Student: The target is a DUF4259 domain-containing protein from Streptomycetaceae.

Target sequence: MGKWGYKPFENDTAADFSGDLDEAPESERLELLRAALSAVAASDGHVDAGRAEVAIAAAAVVARDFPDGEQFQSAVCGPTQSIPPVPSDFVTLAARAVDRLLDGDNDLSDDWSGEVEGERWNGTLRCLSRVLSGEQTDSPEKLW

Starting minibinder: SEEEKEYEEEERRIFRRMRYASPWLIRRYRKERRKSSNGEEVLEEFIRKLRLMIRESIEALIELMIRRLLAQ

Structure prediction before any mutation:
Amino acid sequence: MGKWGYKPFENDTAADFSGDLDEAPESERLELLRAALSAVAASDGHVDAGRAEVAIAAAAVVARDFPDGEQFQSAVCGPTQSIPPVPSDFVTLAARAVDRLLDGDNDLSDDWSGEVEGERWNGTLRCLSRVLSGEQTDSPEKLW
Amino acid sequence: SEEEKEYEEEERRIFRRMRYASPWLIRRYRKERRKSSNGEEVLEEFIRKLRLMIRESIEALIELMIRRLLAQ
């Protein structure tokens, strides 16, 4: 698998997924995101590197509507076509997928554990999870 | 020094991005060109993305150079 960094779109698998989103009819893009996230979030077993990278890319796409989500995007390798408004349950699903990968039992976290930049990869995923969960932004009681 | 080794690793990472993202962009361009009746639009989009990657890489290298100078 071609990989040039630790950010969500810095690998061939994620970049190809962004192309799949762009090529799909607009009405099908949300389901591509849901399928990618569900494959990891609902997994009881070991997750292969390909599914892990696609899920991270999908989570980054979900995060694009958040103010702090810009850091996960790529104008070069990320999707360029519109994504319909993302349902709120996708945000929860994306956070769960990212947390599942942070918990281990997947090829991607195994590969990074032996790398100098593994801590940056973990940091990126933790930041993505926090942006998606909203825990660092506002208190639920304060809002309502 | 250990700080200098970290800067060298960051520099290698920036060049690695250019090295691996360029073949992906070319592959995508060739795929889109085969599908399109308007090759000019496909080429323009490819050029736009290539320019963005180069600009981002130059900006990252400049930022790295400034940080290395300030650390001396």
């Amino acid at each position: 698998m071609g990989k040039w960094g630790y950010k969500p779109f810095e690998n061939d698998t994620a970049a190809d997924f962004s192309g799949d989103l762009d090529e799909a009819p607009e009405s099908e893009r949300l389901e591509l995101l849901r399928a990618a996230l569900s494959a990891v979030a609902a997994s009881d077993g070991h997750v292969d590197a390909g599914r892990a990278e696609v899920a991270i890319a999908a989570a980054a796409v979900v995060a694009r509507d958040f103010p702090d989500g810009e850091q996960f995007q790529s104008a070069v390798c990320g999707p360029t076509q519109s994504i319909p408004p993302v349902p709120s349950d996708f945000v929860t699903l994306a956070a769960r997928a990212v947390d599942r990968l942070l918990d281990g039992d997947n090829d991607l976290s195994d590969d990074w554990s032996g790398e100098v930049e593994g801590e940056r990869w973990n940091g990126t995923l933790r930041c993505l999870s926090r942006v998606l969960s909203g825990e660092q932004t506002d208190s639920p009681e304060k809002l309502w | 020094s250990e700080e200098e080794k970290e800067y060298e690793e960051e520099e290698r990472r920036i060049f690695r991005r250019m090295r691996y993202a360029s073949p992906w962009l070319i592959r995508r361009y060739r795929k889109e060109r085969r599908k399109s009746s308007n090759g000019e639009e496909v080429l323009e989009e490819f050029i736009r993305k290539l320019r963005l990657m180069i600009r981002e890489s130059i900006e990252a290298l400049i930022e790295l150079m400034i940080r290395r100078l300030l650390a001396q």

All structures and binding effects here are inferred by computation, not observed.

What does the binder substitution R17V do?

Tutor: R17, in the binder's first helix, lies against target W4 and forms a salt bridge with target E10. Valine is predicted to be tolerated, and the starting design remains the current lead. V17 still meets W4, while binder R13 switches from target E117 to target E10, which may compensate.

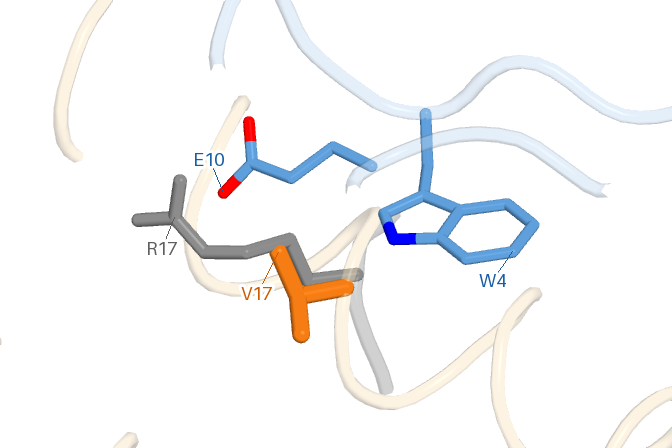
R17V beside target W4 and E10, with the old side chain gray, the new one orange and target residues blue. In every panel, a dashed line is a polar contact in that particular model; the text counts only contacts that most of the models share.

Student: What about E9Q with L52E?

Tutor: Binder E9 sits near the like-charged target E117, and L52, in the second helix, grazes target A75 and V76. The pair is predicted to be damaging and is dropped. No reliable complex emerges, so contacts cannot explain why.

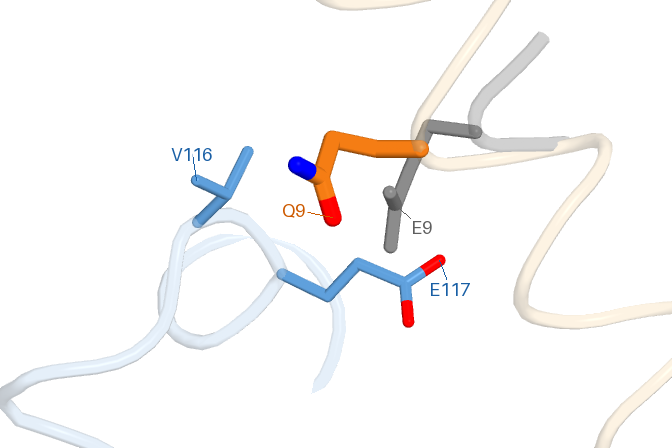
E9Q near target V116 and E117.

Student: And E45D?

Tutor: E45, in the binder's second helix, only brushes target T80. Predicted affinity is essentially unchanged, so E45 stays. The shorter aspartate makes no lasting contact, suggesting that this touch matters little.

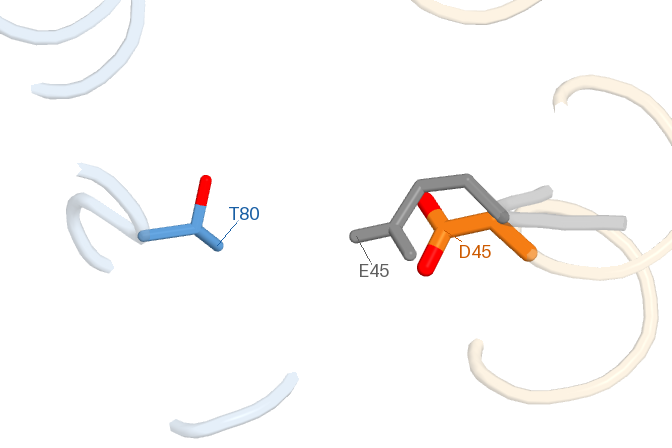
E45D near target T80.

Student: What happens with Y20G?

Tutor: Y20 rests against target W4 from the first helix. Glycine brings a large predicted gain, and this design becomes the current lead. G20 hardly reaches W4, binder E9 is no longer close to target E117, and binder R17 now neighbours target K7. Glycine usually destabilizes helices, so perhaps removing the ring lets the binder seat better, though the contacts don't establish that.

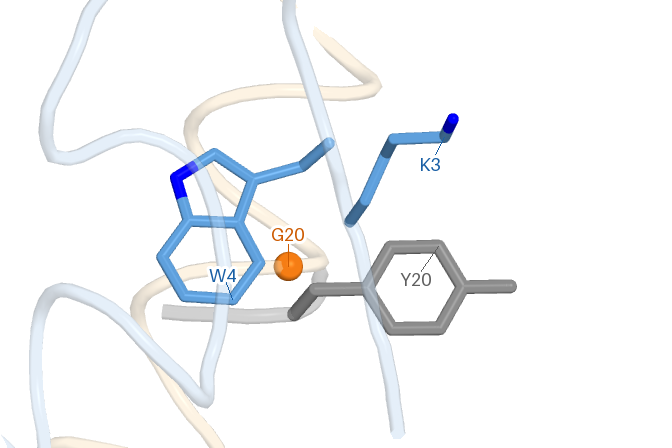
Y20G beside target K3 and W4.

Student: With G20 in place, how do A21I, W24M and E56W fare?

Tutor: Binder A21 touches target W4, while W24 lies against target A15 and C77 and hydrogen-bonds to D16. Binder E56 skims target V76. The modelled interaction gets much weaker, and none is kept. I21 adds target C77 and W56 meets target A75 and V76, but M24 lacks the hydrogen bond, and binder R28 loses its salt bridge to target E23. These polar losses may outweigh the added packing.

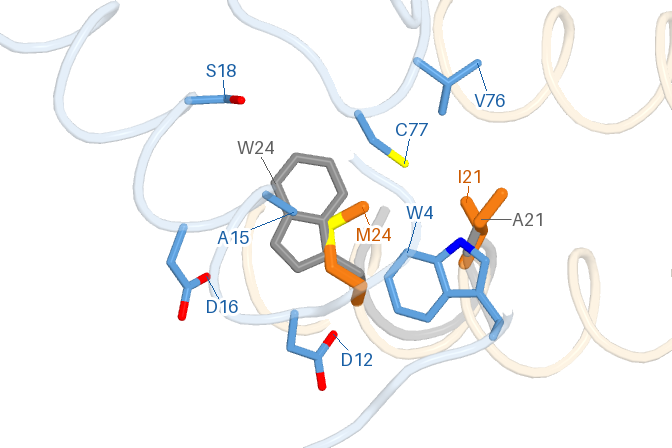
W24M and A21I among target W4, A15, D16 and C77.

Student: And A21R with K49Y?

Tutor: Binder A21 sits against target W4, and K49 against target V76. This variant scores far below the current lead and is discarded. Its placement on the target is too uncertain to read contacts from, and neither substitution can be blamed individually.

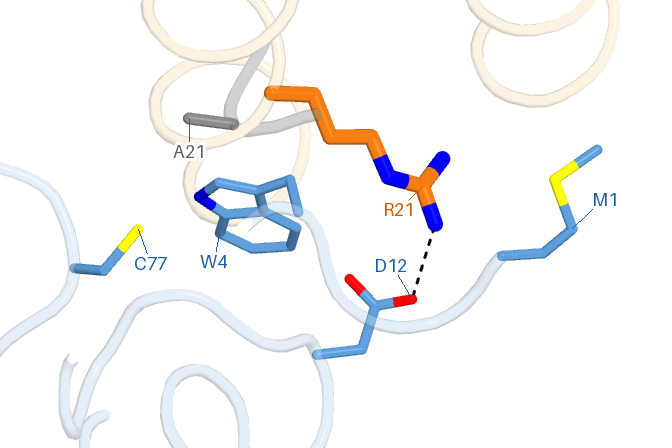
A21R near target W4, D12 and C77.

Student: What about G20Y with K35R?

Tutor: Binder G20 is just within reach of target W4, and K35 forms a salt bridge with target E23. The result is a large predicted loss, so both stay as they were. R35 keeps the bridge, while Y20 returns to W4 and binder E9 again approaches target E117. Since this reverses the earlier gain, tyrosine is the likelier cause.

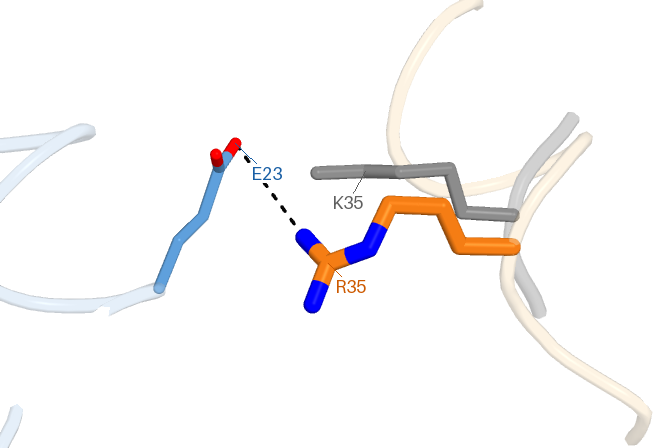
K35R beside target E23.

Student: What does W24M do alone?

Tutor: It replaces the binder ring that contacts target A15, C77 and D16. This is expected to reduce affinity sharply, so tryptophan stays. Methionine touches target W4, D12, A15 and C77, but cannot donate a hydrogen bond to D16. Binder R28 again trades target E23 for the backbone of A15. The indole probably supplies both shape and polar anchoring, and its loss could explain the earlier round containing W24M.

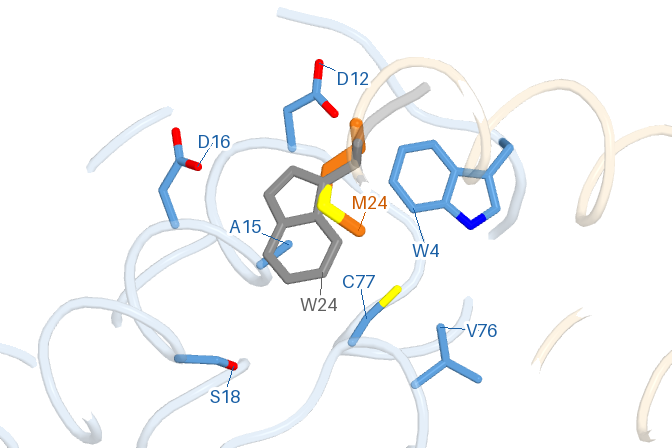
W24M among target W4, D12, A15, D16 and C77.

Student: How about E9G with R13K?

Tutor: Binder E9 grazes target V116, and R13 bridges to target E117 while lying against R120. The pair scores below the current lead and is set aside. K13 keeps the bridge but loses R120, and G9 has no stable contact. Reduced packing or a more flexible helix could be responsible.

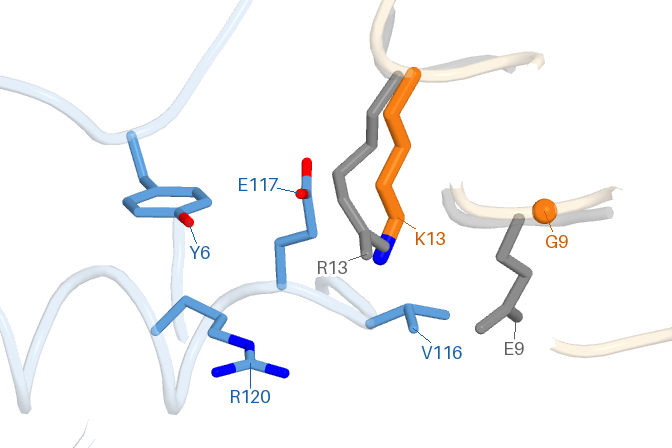
R13K and E9G near target Y6, V116, E117 and R120.

Student: And E9V with L25M?

Tutor: Binder E9 lightly contacts target V116, and L25 rests on target V76. Together the substitutions give a predicted loss and are not kept. V9 finds no steady partner, and although M25 still meets V76, binder K49 no longer does. Methionine may disturb the fit there, but its effect isn't isolated.

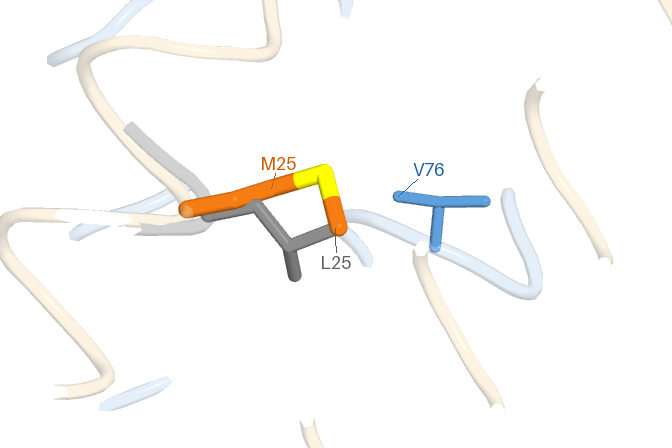
L25M beside target V76.

Student: What comes of R17E with E32L?

Tutor: In the current lead, R17 touches target W4, hydrogen-bonds to Y6 and bridges to target E10. Binder E32 lies near target E23. The modelled interaction gets weaker, so the lead stands. E17 retains W4 but puts a negative charge beside target E10, a likely repulsion that valine avoided. L32 only skims E23.

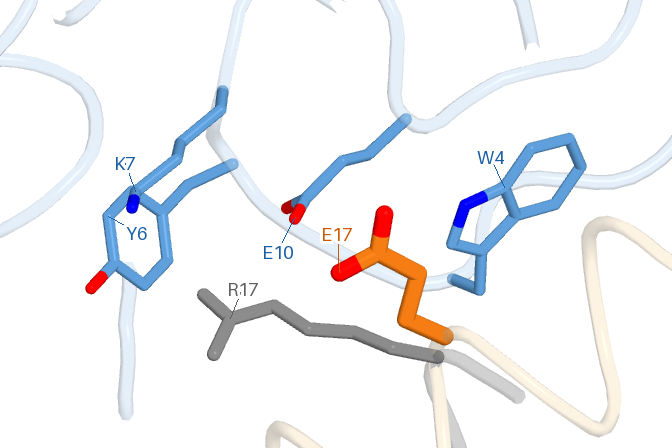
R17E among target W4, Y6, K7 and E10.

Student: What about R27Y, E32V and K35E together?

Tutor: Binder R27 and K35 form salt bridges with target D12 and E23 respectively, and binder E32 is also near E23. The combination is predicted to be severely damaging and is dropped. Both bridges disappear: Y27 merely brushes target D16, V32 grazes E23, and E35 faces E23 with a like charge. This acidic surface appears to need positive partners.

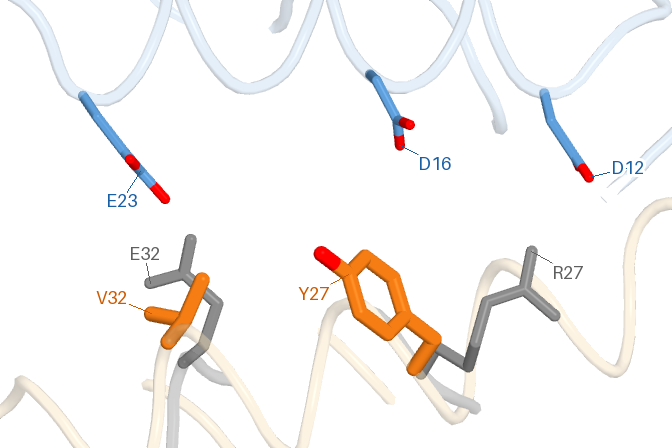
R27Y and E32V near target D12, D16 and E23.

Student: And R16H with R28A?

Tutor: Binder R16 lies along target W4, hydrogen-bonds to its backbone and bridges to target E117. Binder R28 contacts target G19 and pairs with E23. The variant scores far below the current lead, so both arginines stay. H16 keeps only the W4 packing, and A28 loses steady contact. Neither has arginine's reach or dependable charge, which probably explains the loss, though their shares are unknown.

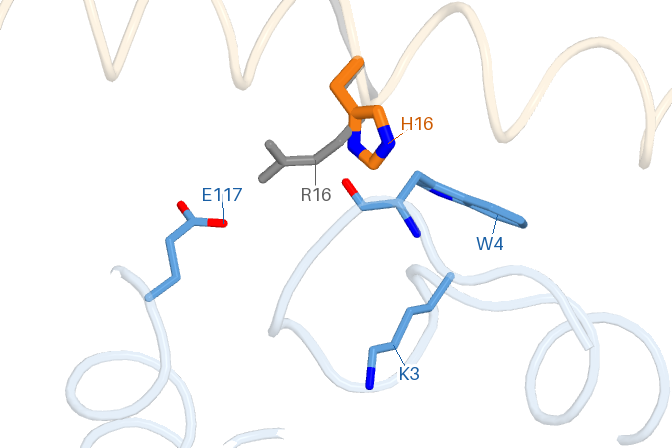
R16H beside target K3, W4 and E117.

Student: How do E32R and K49R fare?

Tutor: Binder E32 sits by the similarly negative target E23, and K49 leans on target V76. The pair is expected to enhance affinity and joins the current lead. R49 forms a salt bridge with target D22 and a hydrogen bond to the V76 backbone, while binder L52 loses its packing against V76. R32 scarcely touches E23 but removes a likely repulsion. Either substitution could contribute.

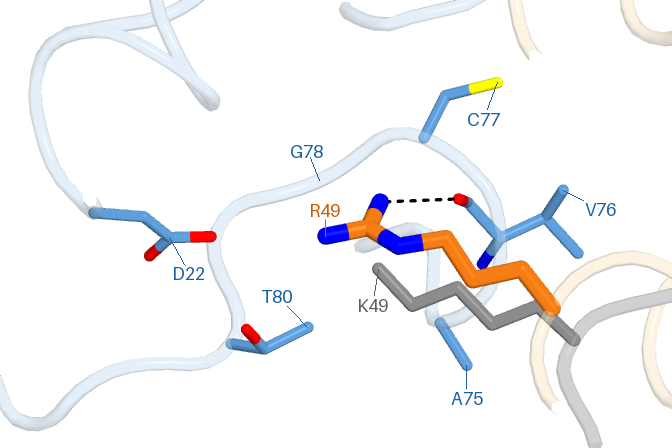
K49R near target D22, V76 and G78.

Student: What does A21V do on that background?

Tutor: Binder A21 contacts target W4. Valine scores about level with the current lead, so alanine stays. V21 keeps W4 and adds target C77, suggesting room for a slightly larger side chain without clear benefit.

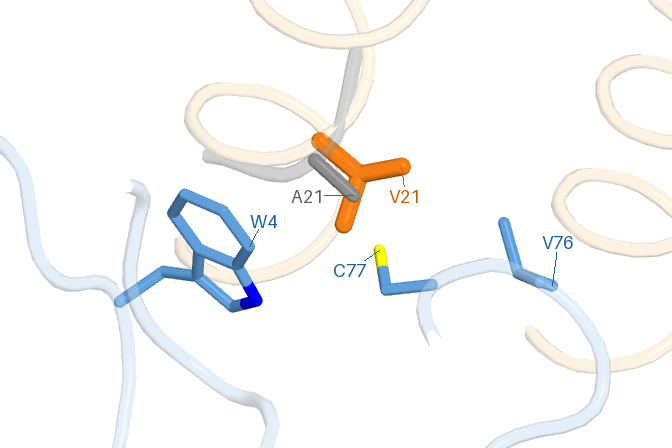
A21V among target W4, V76 and C77.

Student: And R17V, L52A and M53L together?

Tutor: Binder R17 touches target W4 and bridges to target E10, close to the positive K7. On the second helix, L52 meets target A75 and M53 meets target V76. The set is predicted to be advantageous and becomes the current lead. V17, A52 and L53 keep the W4, A75 and V76 contacts, while binder R13 again swaps target E117 for target E10 and now touches Y6. R17V alone was neutral in the starting design, so a better second-helix fit is plausible but unproven.

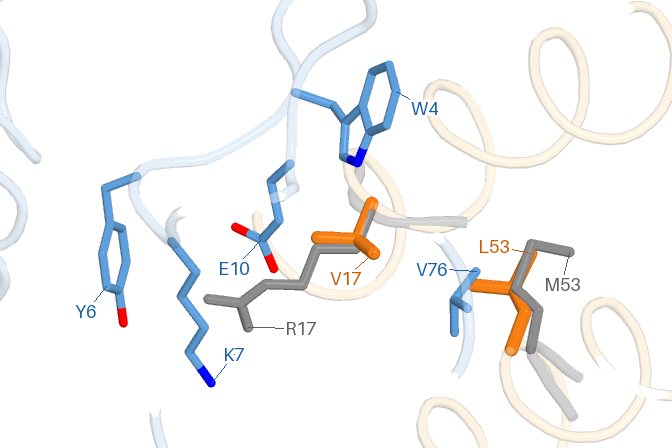
R17V and M53L with target W4, Y6, K7, E10 and V76.

Student: Which design is best overall?

Tutor: The current lead, which carries R17V, Y20G, E32R, K49R, L52A and M53L. It scores far above the start, with a confidently predicted interface.

Final sequence: SEEEKEYEEEERRIFRVMRGASPWLIRRYRKRRRKSSNGEEVLEEFIRRLRALIRESIEALIELMIRRLLAQ

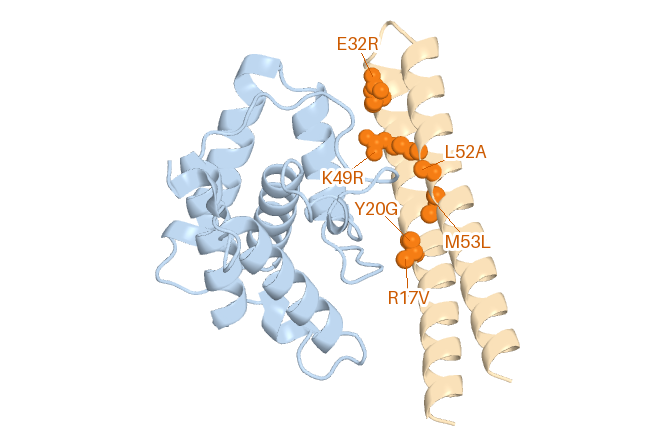
The final complex, with the target pale blue, the binder pale orange and side chains that differ from the start as orange spheres.

Student: So what does this target want from a binder?

Tutor: The predictions favor tryptophan at binder position 24, against target A15 and C77 and hydrogen-bonded to D16. Around target W4, they favor glycine over tyrosine at 20, a small side chain at 21, and binder R16 reaching to target E117. Position 17 accepts arginine or valine, with binder R13 able to take over pairing with target E10.

They also favor positive side chains along the target's acidic helix: binder R27 for target D12, R28 and K35 for target E23, and R28 and R49 for target D22. Nonpolar binder residues L25, A52 and L53 cover the target's A75 and V76 loop, whose backbone also accepts hydrogen bonds from R49.

The clearest things to avoid are tyrosine at 20 and methionine at 24. Combined substitutions also argue, less directly, against acids at 17, 35 or 52, arginine at 21, and stripping the arginines from 16, 27 or 28.